# Side-chain replacements in a nanobody directed at a DUF6817 protein

The target was a bacterial DUF6817 domain-containing protein: MEARPILSAASGPLTTLLHHLGAAGVTHSGRTLLEHLAGTAALLRQWGCSEHVAAAGMYHSIYGTNAFSFACQSPQLREEIVAAIGREAEHLVYLFAISHRPSAWLTAFHEGSVVSRLDGSRHPVTGEQLRELIAIECANLVEQGAVAGFVEALLKLPASHRQALISAEVHEGIIQLTEERTK

The starting nanobody, numbered sequentially along its chain, was: QVQLQESGGGLVQAGGSLRLSCAASERTSSILLMGWFRQGPGKEREFAAAITWSDGSTYYADSVKGRFTISRDNDKNTVYLQMNSLKPDDTAVYYCAALTLGRDDEYYDFFLRLYWGQGTQVTVSS

Structure prediction before any mutation:
């Protein structure tokens, strides 16, 4: 599958460089990243998620992860991403980046919030936002074939718990892909 | 962690040339590309040029195309910007940038980092 440009407009330095990375054609590391990001967004669309969720999936790693996420504390960088994908999508990317994954999703289910791994601040999460964040997590993991662990545990939950965490469409989409990969 | 050290800025007459360099001081993750941005007086920081690390593809802003040439030395983790036919409008602080890719195996995720140098002043007198 050929990678497609994932950015429609450059809104600042980071998005400008990402645009040119996508235009560079086949570089092994750059192509793998762009294919992963595009594949994550594509899964979210296939699973019936809204466009702001798919956009969050495409950008889910832009702020970094765990030990290297201090960039997400820059108002200028966040404003650049808001300009590129909109406020709703950027907020999901932000919550995803600051969360200690995957344990944060269980905590958010019980407490209605996530605690930032960066500074300990508490951020409210609605039930809808939680389902969106879990869908992004599942798409990230499934796209990479990393279904042992969180995805597998999610699928083994009683339906009453699982329905609060993912939609029926997401659930069916995951089952289809994981069954195809085990054959 | 990547640290970027620029050099080569200065004062030059219009029509002259300068060569900027930017060395990445330490390998800590995979560089995807390096490039140069510039910020003129009272202006936003703007893209000037970039080069991909894997295959050496180059990209230029329209305002510098044909006058500036970006190149790299993979052995030294260094990028160069040859600036010819300089104009007063090229007066700016020039910032080196590096976009890097890492992988967090604990979280099964990629991450990107954009690193900046401290900037080097280029002043073109008329």
């Amino acid at each position: 599958m050929e990678a497609r440009p994932i950015l429609s407009a450059a809104s600042g330095p980071l998005t400008t460089l990402l645009h040119h990375l996508g235009a560079a054609g086949v570089t092994h590391s750059g192509r793998t990243l762009l294919e992963h990001l595009a594949g994550t967004a594509a899964l979210l669309r296939q699973w019936g998620c809204s466009e702001h969720v798919a956009a969050a999936g495409m950008y889910h790693s832009i702020y970094g992860t765990n030990a290297f996420s201090f960039a997400c504390q820059s108002p200028q960088l966040r404003e650049e991403i808001v300009a590129a994908i909109g406020r709703e999508a950027e907020h999901l990317v932000y919550l995803f980046a600051i969360s200690h994954r995957p344990s944060a999703w269980l905590t958010a289910f019980h407490e209605g919030s996530v605690v930032s791994r960066l500074d300990g601040s508490r951020h409210p999460v609605t039930g809808e936002q939680l389902r969106e964040l879990i869908a992004i997590e599942c798409a990230n993991l499934v796209e990479q074939g990393a279904v042992a662990g969180f995805v597998e545990a999610l699928l083994k939950l009683p339906a009453s718990h699982r329905q609060a965490l993912i939609s029926a469409e997401v659930h069916e989409g995951i089952i289809q892909l994981t069954e195809e990969r085990t054959k | 962690q990547v640290q970027l050290q620029e050099s080569g800025g200065g004062l030059v007459q219009a029509g002259g040339s300068l060569r900027l360099s930017c060395a990445a001081s330490e390998r800590t993750s995979s560089i995807l590309l390096m490039g140069w941005f510039r910020q003129g007086p009272g202006k936003e920081r703007e893209f000037a040029a970039a080069i991909t690390w894997s295959d050496g593809s180059t990209y230029y802003a329209d305002s510098v195309k044909g006058r500036f040439t970006i190149s790299r030395d993979n052995d030294k983790n260094t990028v160069y910007l040859q600036m010819n036919s300089l104009k007063p409008d090229d007066t700016a602080v020039y910032y080196c940038a590096a976009l890097t890719l890492g992988r967090d195996d604990e979280y099964y995720d990629f991450f990107l980092r954009l690193y900046w140098g401290q900037g080097t002043q280029v002043t073109v007198s008329s």

All structures and binding outcomes were computed predictions, and none was measured in an assay.

(1) Introducing Ser54Glu + Tyr59Arg into CDR2 of the binder improved predicted binding. Ser54 had only grazed target Thr27, whereas glutamate rested against it and hydrogen-bonded to target Ser29 and the His28 backbone. Arg59 kept the tyrosine's contacts with target His20 and Ala23, while its backbone hydrogen-bond partner shifted from Ala24 to Ala23. The longer reach of glutamate may have helped, although neither replacement was tested alone. This variant became the parent, the best design so far.

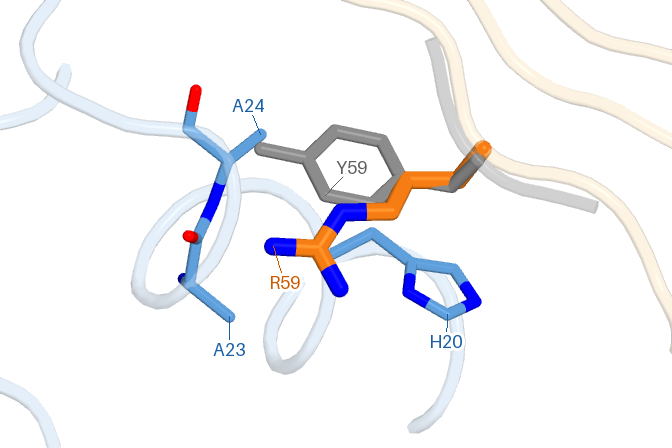
Tyr59Arg beside target His20, Ala23 and Ala24, with the old side chain gray, the new one orange and target residues blue. Dashes in these pictures mark polar contacts in a single prediction; the discussion ignores those that don't recur across predictions.

(2) With Phe111Tyr + Arg113Tyr in CDR3, predicted binding worsened sharply. Phe111 had lain against target Gly64, and Arg113 had no stable partner in the parent. The variant could not be placed reliably on the target, and the old contacts did not explain why. The parent was kept.

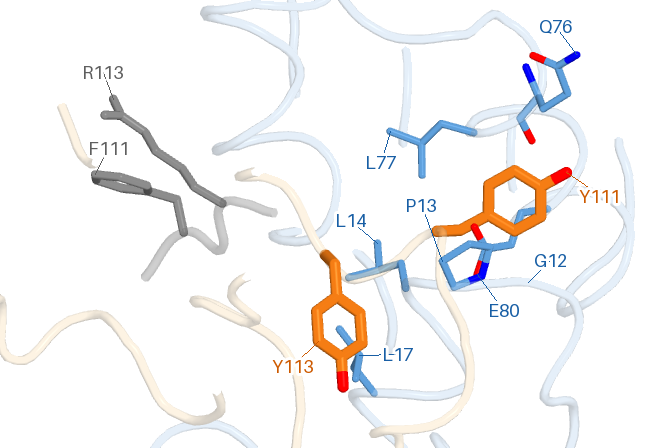
Phe111Tyr + Arg113Tyr, overlaid on the parent's pose, near target Pro13, Leu14 and Leu17.

(3) The Leu32Glu + Tyr107Gln + Phe110Leu + Phe111Thr variant was predicted to bind far more weakly than the parent, had no dependable pose and was discarded. Leu32 in CDR1 had touched target Leu21 and Ser29. In CDR3, Tyr107 had engaged target His100 and Arg101, Phe110 had covered Thr32, Leu33 and His36, and Phe111 had met Gly64. Removing three rings while placing a charge beside a leucine probably sacrificed much nonpolar contact.

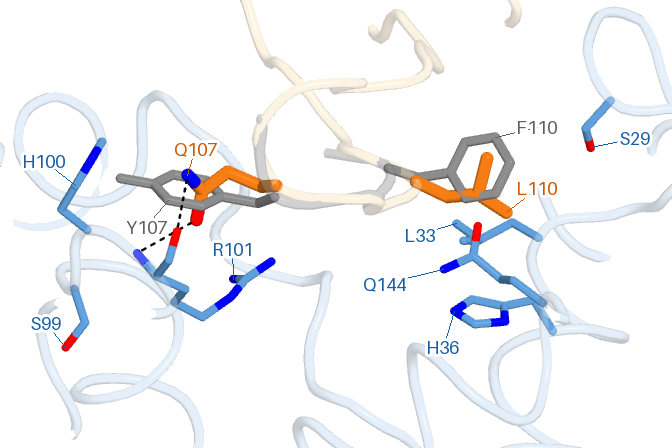
Tyr107Gln + Phe110Leu near target Leu33, His36, His100 and Arg101.

(4) Giving CDR3 Leu99Ile + Thr100Arg + Arg113Asn + Leu114Val brought a large predicted loss of binding, with no reliable placement, so the parent stood. Binder residues 100 and 113 had lacked steady contacts. Leu99 had touched target Leu17, while Leu114 had met target Pro13 and Leu14 and made a backbone hydrogen bond with Gln73. Isoleucine and valine branch closer to the backbone than leucine and may have fitted this patch poorly.

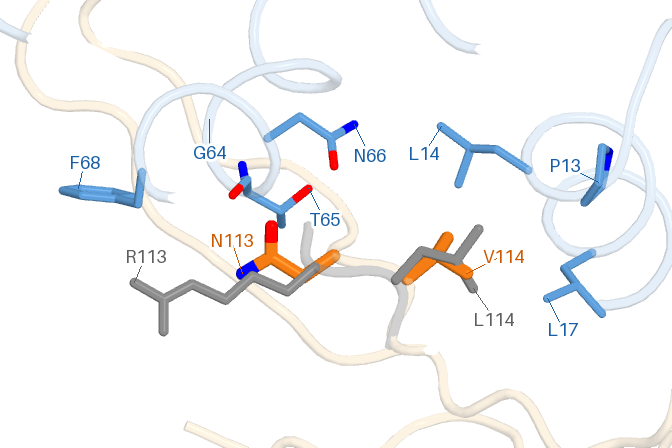
Leu114Val + Arg113Asn, overlaid on the parent's pose, near target Pro13, Leu14 and Phe68.

(5) With Arg59Val + Leu99Met + Asp109Trp + Leu112Val, modelled binding worsened, and the parent was retained. Met99 reached target Leu18 and Leu21 as well as Leu17, and Trp109 spread over Ser61, Gly64, Thr65, Ala97 and Arg101. However, Asp109's hydrogen bond to target His60 and salt bridge with Arg101 disappeared. Val59 kept only target His20, and Val112 kept Ile62 but lost Leu18 and Leu33. The added contact apparently did not offset these losses.

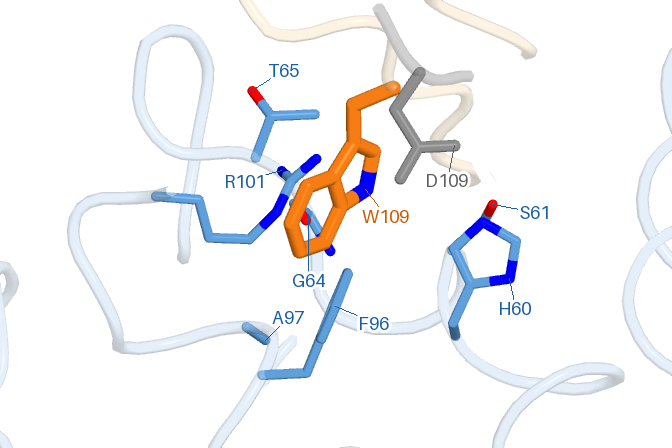
Asp109Trp among target His60, Ser61, Gly64, Thr65 and Arg101.

(6) The Leu33Ser + Arg103Leu + Tyr107His + Phe110Leu variant bound much less strongly than the parent in the prediction and was set aside. Binder Leu33, in CDR1, had rested on target Leu17 and Leu21, a nonpolar surface that serine would cover poorly. Leucine could not reproduce Arg103's hydrogen bond to target Gln144, and the side chains facing target His100 and His36 both shrank. No trustworthy pose emerged to distinguish these effects.

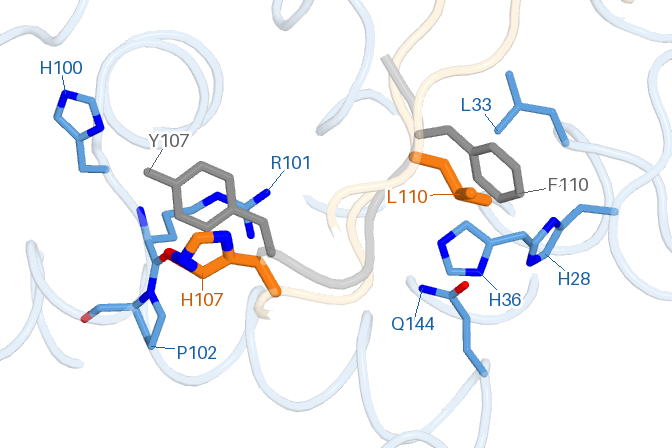
Tyr107His + Phe110Leu near target Leu33, His36, His100 and Arg101.

(7) Adopting Arg59Tyr + Leu99Asp + Arg103Gln + Glu106Arg led to a steep fall in predicted binding and an uncertain pose, leaving the parent in place. Tyrosine had already been accommodated at position 59 in the starting design. Leu99Asp was a likelier cause, since it put a carboxylate where leucine had met target Leu17. The variant also altered the binder's partner for target Gln144 and reversed a charge at the edge of target His100.

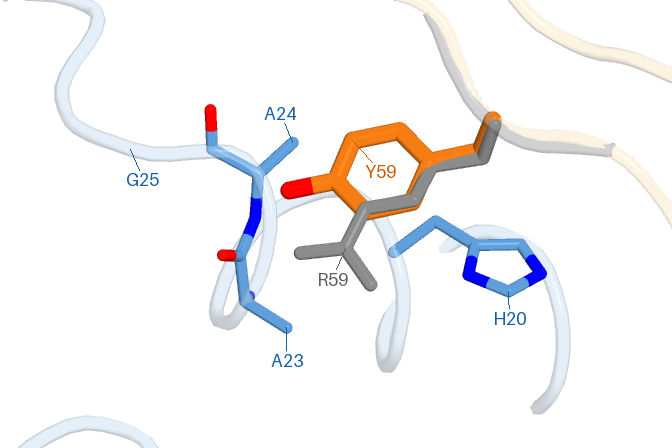
Arg59Tyr, overlaid on the parent's pose, beside target His20, Ala23 and Ala24.

(8) With Arg59Tyr + Leu101Val + Tyr107Trp + Asp109Leu, predicted binding deteriorated greatly, and the variant, which could not be positioned with confidence, was dropped. Leucine could not replace Asp109's polar bonds to target His60 and Arg101, and tryptophan lacked the hydroxyl of Tyr107, which had bonded to target His100. Valine also shortened the side chain lying on target Ser29 and Leu33. Any of these might have contributed.

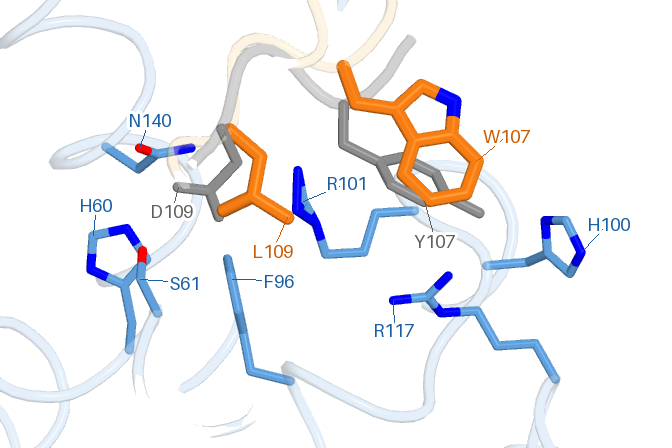
Tyr107Trp + Asp109Leu near target His60, His100 and Arg101.

(9) The Leu33Trp + Ser57Gly + Arg103Gln + Leu112Phe variant was computed to bind far less well than the parent and was not pursued. Binder Leu33 had fitted against target Leu17 and Leu21, and Leu112 against target Leu18, Leu33 and Ile62. Aromatic rings may have crowded these sites, although no reliable pose showed this. Ser57's contact with target Ala24 and Arg103's bond to Gln144 were also at stake.

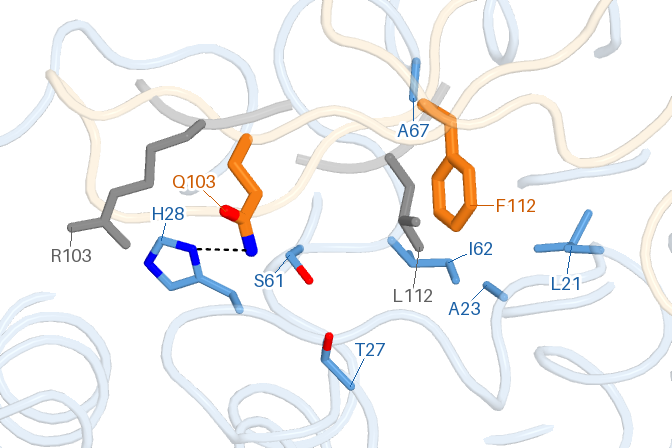
Leu112Phe + Arg103Gln with target residues including Leu21, Ser61 and Ile62.

(10) Introducing Leu33Tyr + Arg113Gln caused a large predicted loss of binding and left the pose unresolved, so the parent remained. Because Arg113 had no steady contact, suspicion fell on the tyrosine facing target Leu17 and Leu21. Serine, tryptophan and tyrosine at binder position 33 had all accompanied large losses, suggesting a preference for a medium-sized aliphatic residue, though none was tested singly.

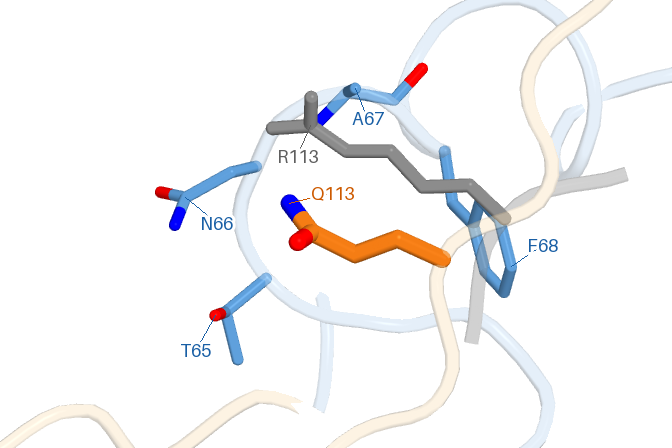
Arg113Gln near target Thr65, Asn66, Ala67 and Phe68.

(11) With Glu54His + Leu112Val, predicted binding held about level, and the parent was kept. His54 still touched target Thr27 but lost the hydrogen bonds to His28 and Ser29. Val112 only brushed target Leu33, Ser61 and Ile62. The thinner contacts did not account for the unchanged result, which suggested that neither Glu54's bonds nor Leu112's full bulk was essential.

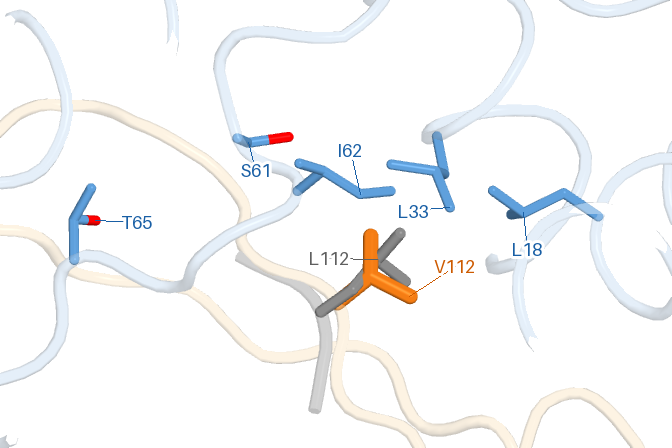
Leu112Val beside target Leu18, Leu33, Ser61 and Ile62.

(12) The Glu54Gly + Phe110Ile + Phe111Asp + Leu112Val variant was predicted to bind much more weakly than the parent, lacked a credible pose and was rejected. Val112 and the loss of Glu54's bonds had just been tolerated. This pointed tentatively to removal of the rings that had covered target Thr32, Leu33, His36 and Gly64, although glycine might also have loosened CDR2.

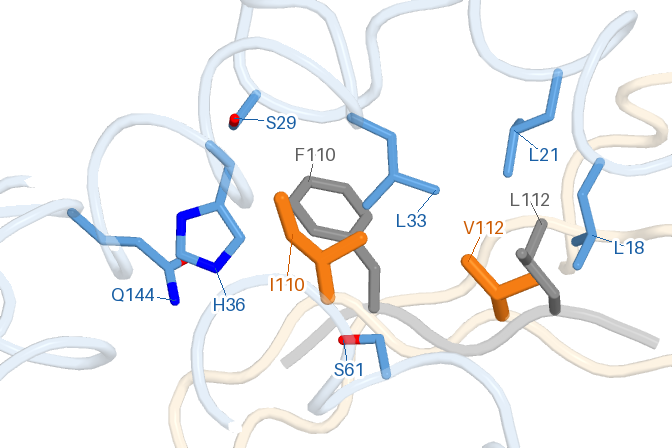
Leu112Val + Phe110Ile near target Leu18, Leu33, His36 and Ser61.

(13) The single replacement Leu112Pro produced an improvement in predicted binding. Proline retained the contacts with target Leu18, Leu33 and Ile62 and added Leu14. Binder Phe47 gained target Leu17 and Phe111 gained Ser61, while the binder's Ser57, Arg103 and Phe110 lost their links to target Ala24, Gln144 and Leu33, respectively. Proline restricts the backbone and may have steadied CDR3 while still offering a nonpolar surface. This variant became the parent.

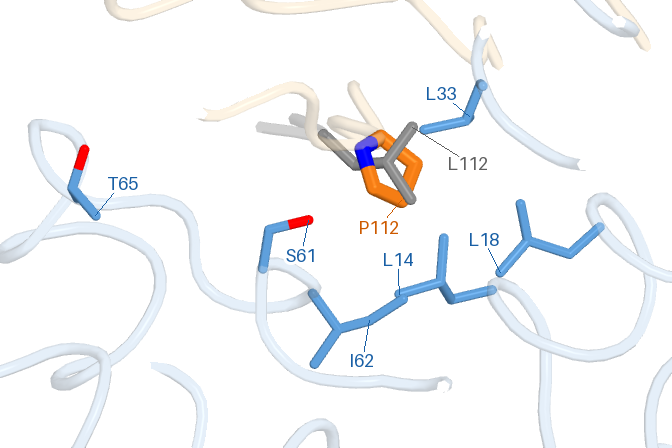
Leu112Pro among target Leu14, Leu18, Leu33 and Ile62.

(14) With Glu54Tyr + Leu99Ile + Tyr107Phe + Asp109Glu, modelled binding fell steeply and no firm pose was found, so the parent stood. Phenylalanine removed the hydroxyl from Tyr107, the partner of target His100. Glutamate kept Asp109's charge but may have been too long for its bonds to target Thr65 and Arg101. The residues facing target Ser29 and Leu17 changed too, preventing any single attribution.

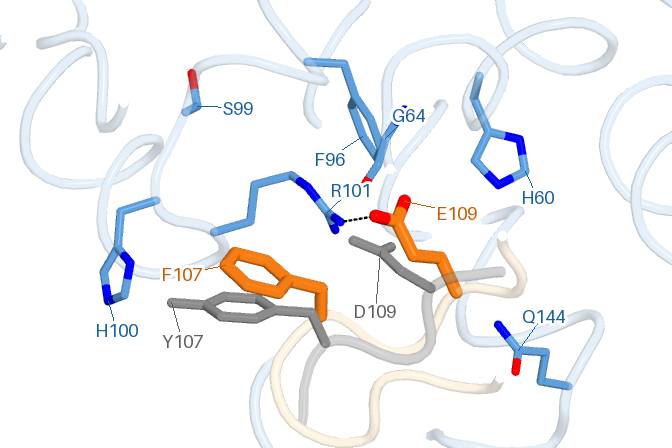
Tyr107Phe + Asp109Glu near target His60, His100 and Arg101.

(15) The Leu32Phe + Leu99Gln variant bound far less strongly than the parent in the prediction, could not be placed securely and was discarded. Leu32 had met target Leu21 and Ser29, where a ring may have been too bulky. Leu99 had met target Leu17 and Leu18, whose hydrocarbon side chains would offer a glutamine amide no hydrogen-bond partner.

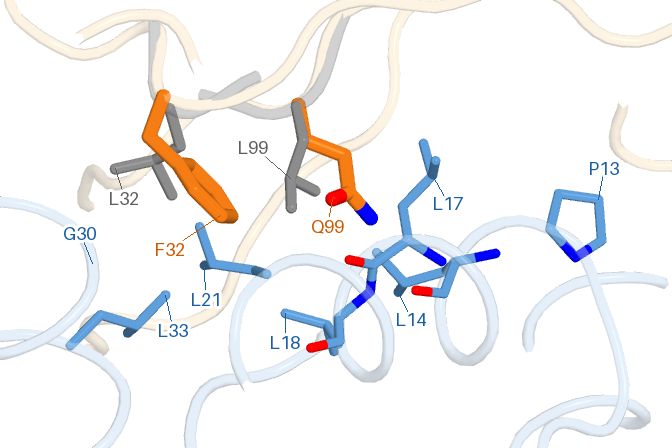
Leu99Gln + Leu32Phe, overlaid on the parent's pose, near target Leu17, Leu18 and Leu21.

(16) Introducing Asp109Trp alone resulted in a large predicted loss of binding, and the parent was retained. Aspartate had hydrogen-bonded to target Thr65 and formed a salt bridge with Arg101. Tryptophan had found room in variant 5, also with a predicted loss, but here no reliable pose emerged. The result suggested that this site favored a small acidic group over a large ring.

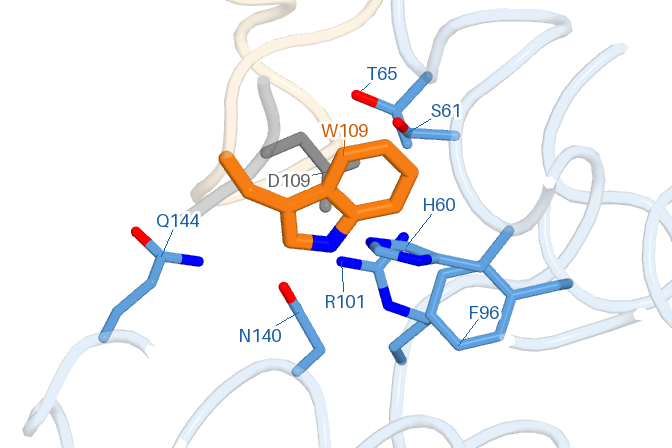
Asp109Trp, overlaid on the parent's pose, near target His60, Thr65 and Arg101.

(17) With Thr52Met + Ser57Lys + Tyr108Asp + Phe111Tyr, predicted binding improved. In CDR2, Met52 reached target Leu21 as well as Ala24, and Lys57 turned a glancing contact with Ala24 into a hydrogen bond to its backbone. Asp108 lost target Leu141 but kept Ala146, and its backbone bonded to Asn140 as well as Gln144. Tyr111 added target Thr65 to Ser61 and Gly64, showing that this replacement, also present in variant 2, could be accommodated. Binder Arg59 and Arg103 gained hydrogen bonds to target His20 and Gln144, while Pro112 lost Leu18. No replacement could be credited individually, and all four were carried forward.

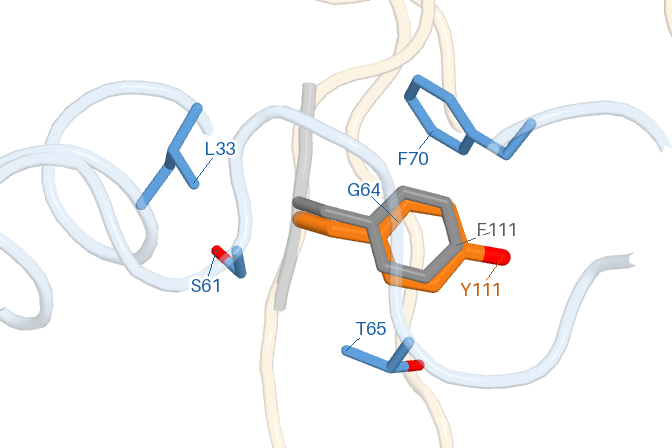
Phe111Tyr beside target Ser61, Gly64 and Thr65.

Variant 17 was the best design overall, with a confidently modelled interface and far better predicted binding than the starting nanobody. It carried Thr52Met + Ser54Glu + Ser57Lys + Tyr59Arg + Tyr108Asp + Phe111Tyr + Leu112Pro.

Its sequence was: QVQLQESGGGLVQAGGSLRLSCAASERTSSILLMGWFRQGPGKEREFAAAIMWEDGKTRYADSVKGRFTISRDNDKNTVYLQMNSLKPDDTAVYYCAALTLGRDDEYDDFYPRLYWGQGTQVTVSS

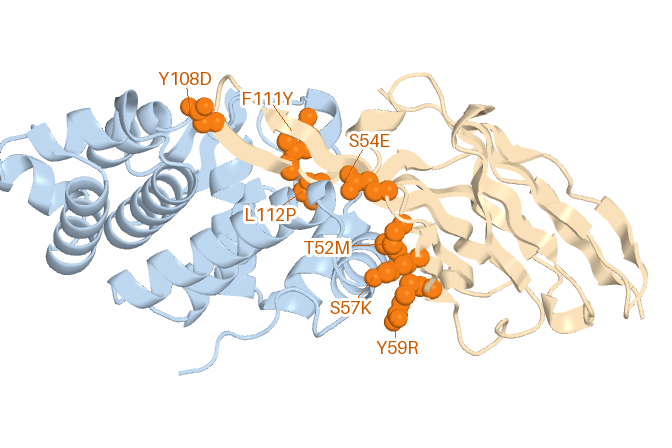
The whole final complex, with the target pale blue, the binder pale orange and side chains that differ from the start shown as orange spheres.

The predictions favored nonpolar cover for target Pro13, Leu14, Leu17, Leu18, Leu21 and Leu33, supplied by binder leucines 32, 33, 99, 101 and 114, Met52, Pro112 and framework residues Phe37, Phe47 and Trp116. At the polar part of the site, they favored Asp109 opposite target Arg101, His36 and His60, Tyr107 opposite His100, and rings at binder positions 110 and 111 against target His36 and Gly64. Long polar side chains at CDR2 positions 54, 57 and 59 suited the target stretch from His20 to Ser29, while binder position 108 bonded through its backbone and needed no ring.

Only the preferences for proline over leucine at 112 and aspartate over tryptophan at 109 rested on single replacements. More tentatively, the predictions argued against polar or aromatic residues at binder positions 32 and 33, polar residues at 99, and loss of the rings at 107, 110 and 111.